# Fitting a nanobody to the strands of Sm D2

How can a binder cover exposed hydrophobic side chains while satisfying the charges and backbone groups around them? That is the problem at this largely β-stranded site on small nuclear ribonucleoprotein Sm D2 from Fagaceae. Every structure here is modelled, and every effect on binding is a computational judgement, not a measurement.

Target: MEEDVVKNEEEEFNTGPLSVLMMSVKNNTQVLINCRNNKKLLGRVRAFDRHCNMVLENVREMWTEVPKTGKGKKKAHPVNKDRFISKMFLRGDSVIIVLRNPK

Starting nanobody: QVQLQESGGGLVQAGGSLRLSCAASGTISRFFVMGWYRQAPGKERELVAGIFRDGSTTYADSVKSRFTISRDNAKNTVYLQMNSLKPEDTAVYYCAAIPYSRDEDDYWGQGTQVTVSS

Here is the predicted structure of the unmutated complex.
């Protein structure tokens, strides 16, 4: 009896913020995803759900660390890091924003 | 604060070549990725090519093998060599620079028009 309870979900995917993910899946395009913990991901979306959980492929992950070990009596400067990940699952609660267009 | 200025766009016949340049007003080696997006009439903006800090590159499937991204850190400039151009490549091309920190906004140029006639 809960059929058709959420008939606006498809319309929300077409017009809401998740439309960026839909277009990435359809067109095999890359998206830039801002995540918690000061991380960004550049990759291709293979699948996603309404909670923004995603399977990503060919991902470049980037972040910044401040070294705390190494006897740094001098002020430690942030170190920029990145790595390549061929395939990953991203929990939707880690996503802050998905960018495709500049503004 | 870094400003990005694109140049090199224009009208070209199908099969021809163009080289786009993106000059930055500051040091570009600090960015996670610099690259090019394009937006054709009636279409969404898409990433065309990017070059990461370590020099590795990425390309959209539609331009792979025809376009080459490169950079010159001494001149704070990124280039996009576009060969074997097709009418489907017609778009406004935007330079972008993506910093590592999420506290800093992404940087964008104002765009340069590329038109490929058949």
């Amino acid at each position: 009896m809960e059929e058709d309870v959420v008939k606006n979900e498809e319309e929300e995917f077409n017009t809401g913020p998740l439309s960026v993910l839909m277009m990435s899946v359809k067109n095999n395009t890359q998206v830039l995803i801002n995540c918690r913990n000061n991380k960004k991901l550049l990759g291709r979306v293979r699948a996603f759900d309404r909670h923004c959980n995603m399977v990503l492929e060919n991902v470049r992950e980037m972040w910044t660390e401040v070294p705390k070990t190494g006897k740094g009596k001098k002020k430690a400067h942030p170190v920029n890091k990145d790595r390549f990940i061929s395939k990953m699952f991203l929990r939707g609660d880690s996503v802050i924003i998905v960018l495709r267009n500049p503004k | 604060q870094v400003q990005l200025q694109e140049s090199g766009g224009g009208l070209v016949q199908a099969g021809g070549s163009l080289r786009l340049s993106c000059a930055a007003s500051g040091t570009i080696s600090r960015f996670f990725v610099m690259g090019w997006y394009r937006q054709a009439p009636g279409k969404e903006r898409e990433l065309v090519a990017g070059i990461f800090r370590d020099g590795s590159t990425t390309y959209a499937d539609s331009v792979k093998s025809r376009f080459t991204i490169s950079r010159d850190n001494a001149k704070n400039t990124v280039y996009l060599q576009m060969n074997s151009l097709k009418p489907e490549d017609t778009a406004v091309y935007y330079c972008a620079a993506i910093p590592y920190s999420r506290d800093e906004d992404d940087y964008w140029g104002q765009g340069t028009q590329v038109t490929v006639s058949s």

Numbering is sequential along each chain, and residues belong to the binder unless marked as the target's. Each mutant is built on, and compared with, the incumbent, the best design so far.

## R53N + S101Y

R53 in CDR2 grazes target N80, and the backbone of S101 in CDR3 hydrogen-bonds to target K40. Does this pair help, hurt or do neither?

Prediction: It hurts greatly. No reliable pose emerges, so contacts cannot explain the loss.

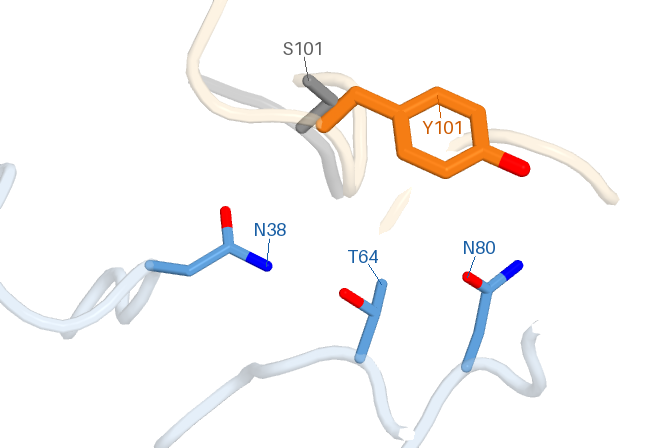
S101Y near target N38, T64 and N80, with the old side chain gray, the new one orange and target residues blue. In every panel, a dashed line is a polar contact in that particular model; a bond that most other predictions lack is treated as absent in the text.

## P99R

P99 in CDR3 makes a backbone hydrogen bond to target K40. Is P99R a gain-of-binding mutant?

Prediction: No, it loses binding. The bond survives, but F32 and I98 lose their packing against target L42 and L32, respectively. A positive charge beside the lysine may be unwelcome.

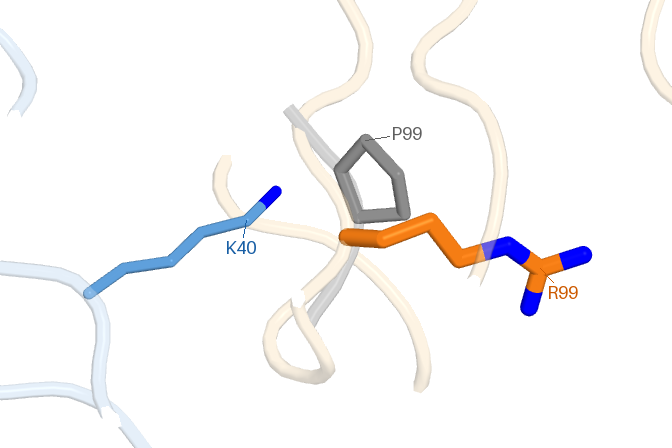
P99R beside target K40.

## P99T + R102L

P99 bonds to target K40, while R102, also in CDR3, rests against target N38 and bonds to it through the backbone. Would this mutant lose grip?

Prediction: No, its grip stays about the same, and the incumbent stands. T99 adds a hydrogen bond to target K40, and L102 lies against target N34, N38 and K40. Losing the salt bridge from D61 to target R44 may offset these gains.

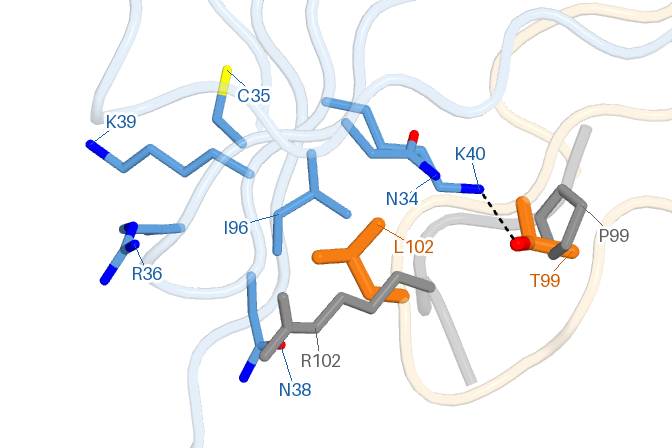
R102L and P99T with target N34, N38, K40 and their neighbours.

## T58N + P99A + Y100R

T58 in CDR2 hydrogen-bonds to target Q30, and P99 to target K40. Y100 in CDR3 covers target M62 and N80 and bonds to target D82. Is binding tightened or loosened?

Prediction: Much loosened, by the look of it. The pose is uncertain; losing the aromatic ring may contribute, but no change is isolated.

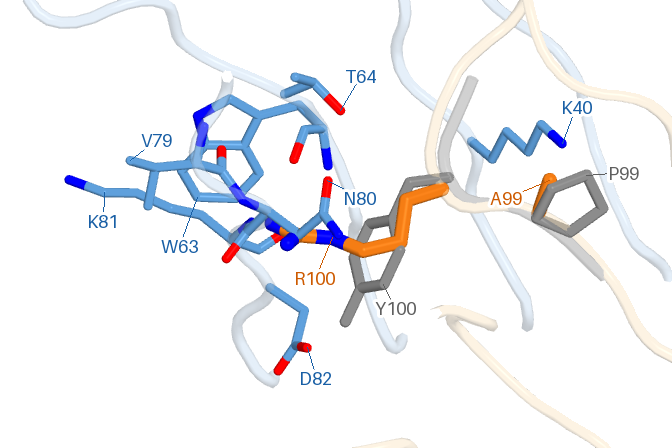
Y100R and P99A laid onto the incumbent's pose, near target K40, N80 and D82.

## R102Q

R102 meets target N38 through packing and a backbone hydrogen bond. Is glutamine affinity-enhancing, affinity-reducing or neutral?

Prediction: Affinity-enhancing, and this mutant becomes the incumbent. Q102 lies against target N34 and K40 and hydrogen-bonds to the backbone of target C35 and K39. A neutral amide, able to donate and accept hydrogen bonds, probably suits this lysine-rich stretch.

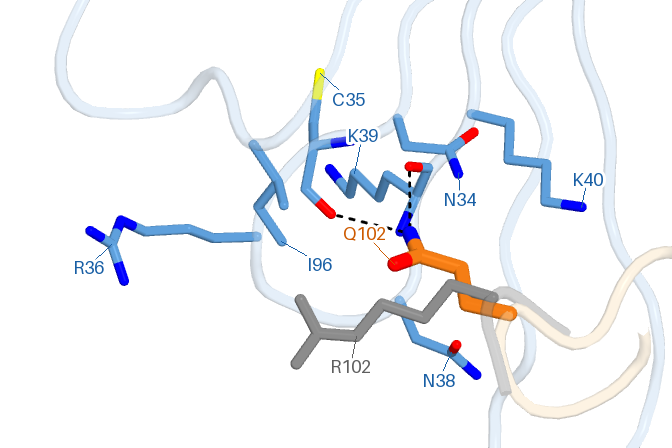
R102Q among target N34, C35, N38, K39 and K40.

## R53S + D54S + S101R

R53 skims target N80 and D82, and S101 skims target K40. D54 in CDR2 forms a salt bridge with target R60 but sits near the like-charged target D82. Do these changes help, hurt or do neither?

Prediction: They hurt badly. Without a dependable pose, the cause remains open.

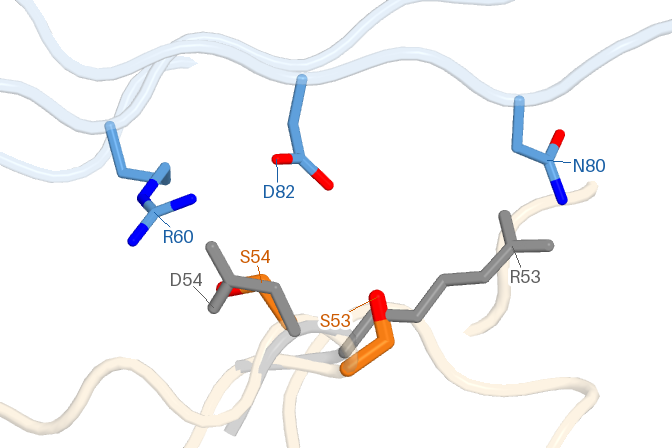
D54S and R53S laid onto the incumbent's pose, with target R60, N80 and D82.

## R30Q + P99E + S101R

R30 in CDR1 just reaches target N80. P99 bonds to target K40, which S101 brushes. Should this count as a gain-of-binding mutant?

Prediction: Yes, it gains binding, and all three changes are kept. Their own contacts hardly differ. Elsewhere, F31 gains a backbone bond to target N80, V33 replaces F32 against target M62, and Y37 meets target N101. This resettling may explain the gain, though no single change can be credited.

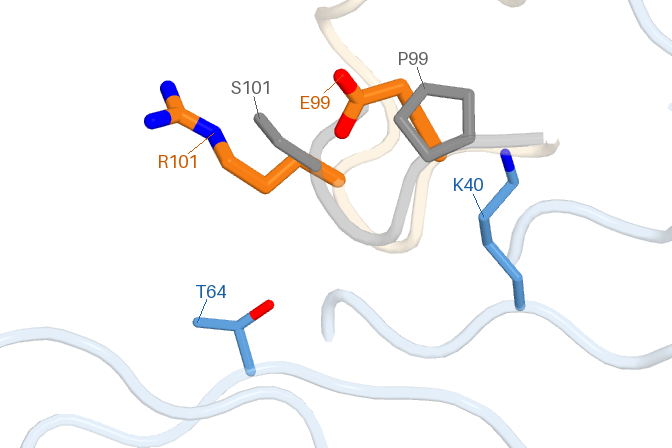
P99E and S101R with target K40 and T64.

## D106K

D106 in CDR3 forms a salt bridge with target K40, lies against target P102 and K103, and bonds to the latter's backbone. Would lysine here weaken the grip?

Prediction: Yes, sharply. No trustworthy pose remains, plausibly because a positive charge is repelled by the two target lysines.

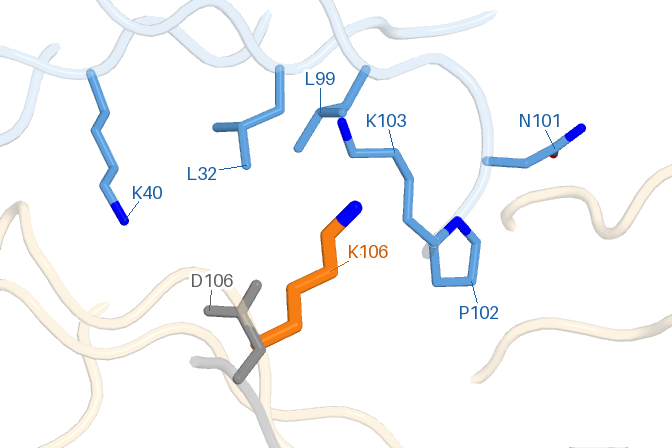
D106K near target K40, P102 and K103.

## D54S

D54 still pairs with target R60, close to target D82. With serine here, is binding tightened or loosened?

Prediction: Greatly loosened, it appears. S54 trades the salt bridge for hydrogen bonds to target D82. F32 gains packing, but V33 leaves target M62, and R45 and R53 lose bonds to target N101 and N80, respectively. The wider rearrangement may matter more than any one bond.

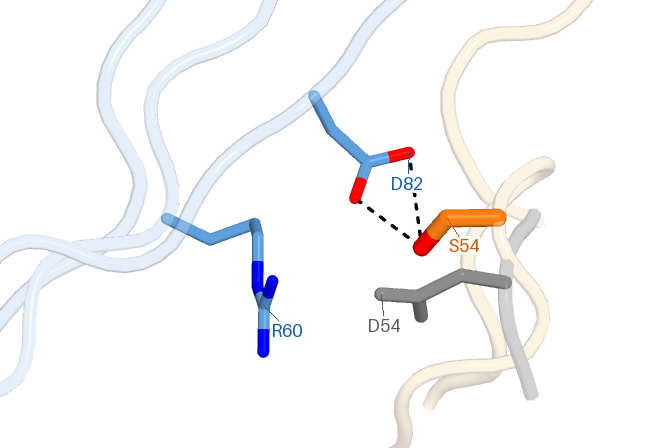
D54S with target R60 and D82.

## V33L + Y100L

V33 in CDR1 and Y100 both press on target M62. Y100 also lies along target N80 to D82, hydrogen-bonding to the aspartate. Is the pair affinity-enhancing, affinity-reducing or neutral?

Prediction: Strongly affinity-reducing. L33 only grazes target L42, while L100 contacts target M62, T64 and N80 without that hydrogen bond. F31 and R53 lose their bonds to target N80. Shape seems to matter here as well as hydrophobicity.

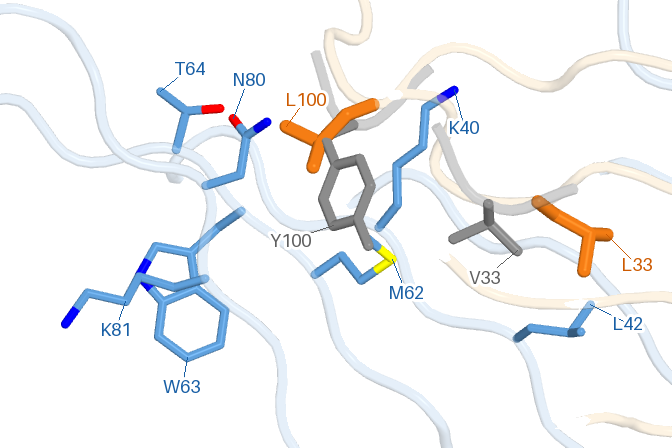
Y100L and V33L with target L42, M62, T64 and N80.

## D54R + R101W

D54 pairs with target R60, and R101 lightly touches target K40 and T64. Are these changes helpful, harmful or neutral?

Prediction: Very harmful, with no convincing pose. Repulsion between R54 and target R60 is plausible, but the bulky tryptophan could also contribute.

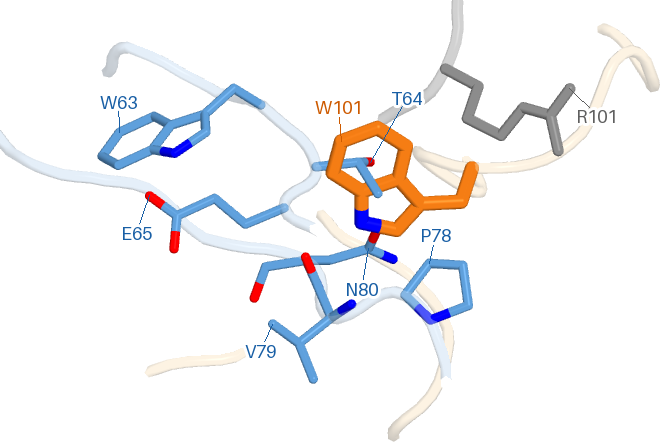
R101W laid onto the incumbent's pose, near target W63, T64 and N80.

## R53P + D54N + D106Y

R53 rests on target N80 and bonds to its backbone. D54 and D106 form salt bridges with target R60 and K40, respectively. Does this mutant gain binding?

Prediction: No, it loses a great deal, and its pose is unresolved. Proline may distort CDR2, or tyrosine may crowd the target's C-terminus.

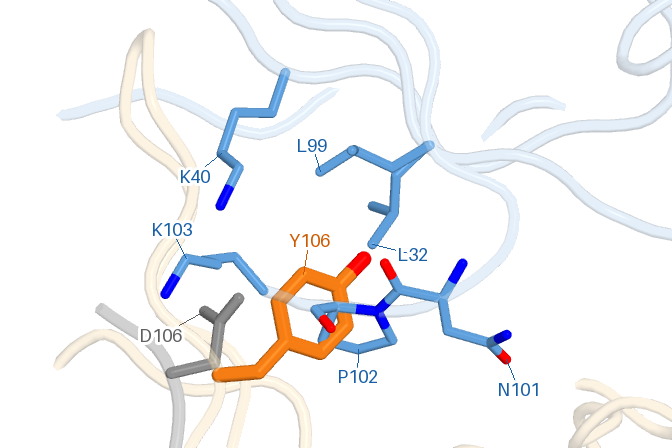
D106Y laid onto the incumbent's pose, near target K40, P102 and K103.

## V33Y + T58Y + Y100H

V33 and Y100 share target M62, and T58 bonds to target Q30. Would this mutant lose grip?

Prediction: Yes, its grip would loosen severely. No clear pose is found; two tyrosines may be too large for the space that small residues occupied.

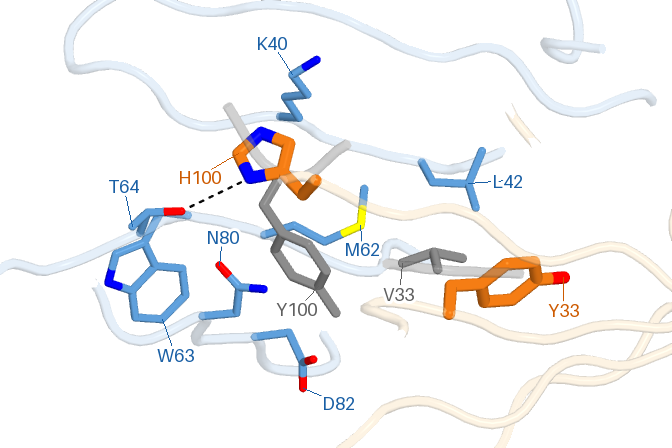
Y100H and V33Y with target L42, M62, N80 and D82.

## R53S + D54Q

R53 holds the backbone of target N80, while D54 sits by target R60 and D82. Is binding tightened or loosened?

Prediction: Tightened, by the look of it, and the mutant becomes the incumbent. S53 merely brushes target N80, and Q54 target V79 to K81. However, F52 leaves target L42 for target M62 and D82, and S56 gains a bond to target D82. Removing both charges may let CDR2 settle against that aspartate, making up for the lost salt bridge.

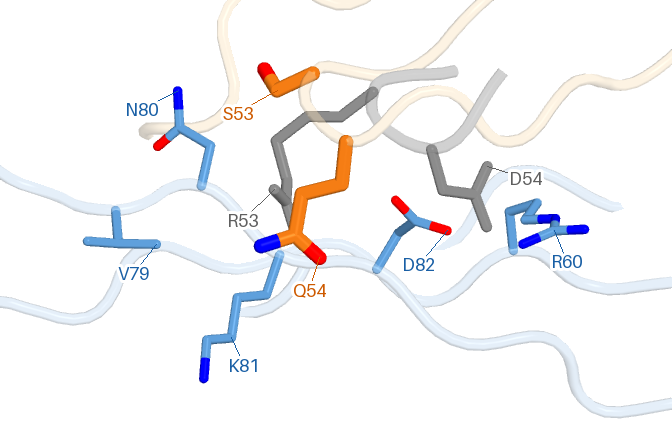
D54Q and R53S with target R60 and V79 to D82.

## S56E + D106E

S56 in CDR2 hydrogen-bonds to target R60 and D82. D106 lies against target P102 and bonds to the backbone of target K103. Do two glutamates enhance affinity, reduce it or leave it alone?

Prediction: They reduce it greatly, leaving no reliable pose. E56 may repel target D82, or E106 may be too long for the backbone bond.

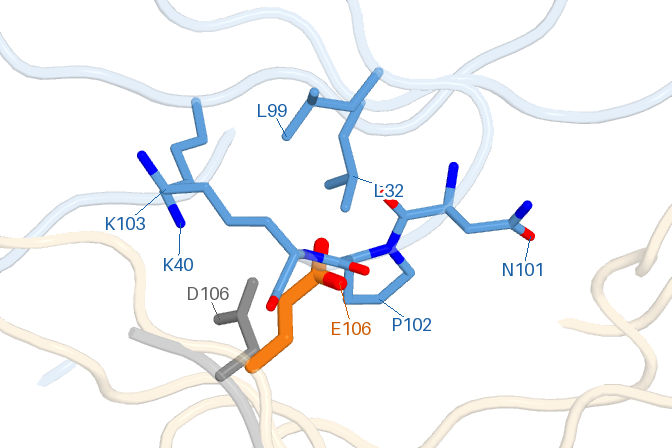
D106E laid onto the incumbent's pose, near target K40, P102 and K103.

## E99A + Y100P + Q102G

E99 makes a backbone bond to target K40, Y100 covers target M62, W63 and N80, and Q102 bonds to target C35 and K39. Do these CDR3 changes help, hurt or do neither?

Prediction: They hurt greatly. A99 keeps its bond, but P100 packs against only target N80, and G102 makes just a backbone bond to target K103. V33 also leaves target M62. Losing the ring and the amide together is the likely cost.

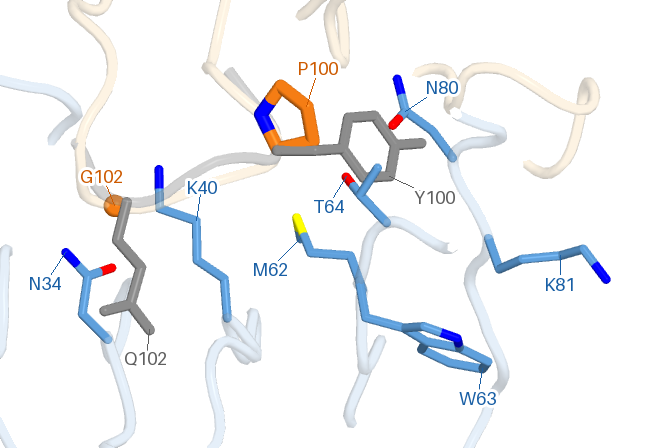
Q102G and Y100P with target N34, K40, M62, W63 and N80.

## What the predictions favor

The best design carries R30Q + R53S + D54Q + P99E + S101R + R102Q and is predicted to bind far better than the start.

Final nanobody: QVQLQESGGGLVQAGGSLRLSCAASGTISQFFVMGWYRQAPGKERELVAGIFSQGSTTYADSVKSRFTISRDNAKNTVYLQMNSLKPEDTAVYYCAAIEYRQDEDDYWGQGTQVTVSS

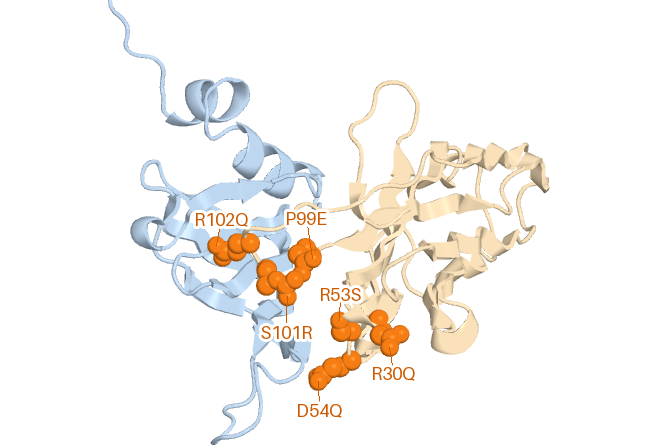
The final complex, with the target pale blue, the binder pale orange and changed side chains as orange spheres.

In CDR3, the predictions favor an amide at 102 that reaches the backbone of target C35 and K39, the only gain traced to a single change. They also favor aspartate at 106 by the target's C-terminus. Position 99 bonds to target K40 through its backbone and accepts several side chains.

Around target M62, the preferred arrangement is a small V33 with aromatic F52 and Y100. Nearby, S56 bonds to target R60 and D82, and neutral S53 and Q54 are favored as a pair. T58 bonds to target Q30. Framework residues supply untested support: E44 and D61 pair with target arginines, while L47 and W108 provide packing.

The predictions argue against arginine at 99, lysine at 106 and serine at 54, each unfavorable alone. Enlarging V33 or replacing Y100 also looks risky, although that evidence comes only from combined changes.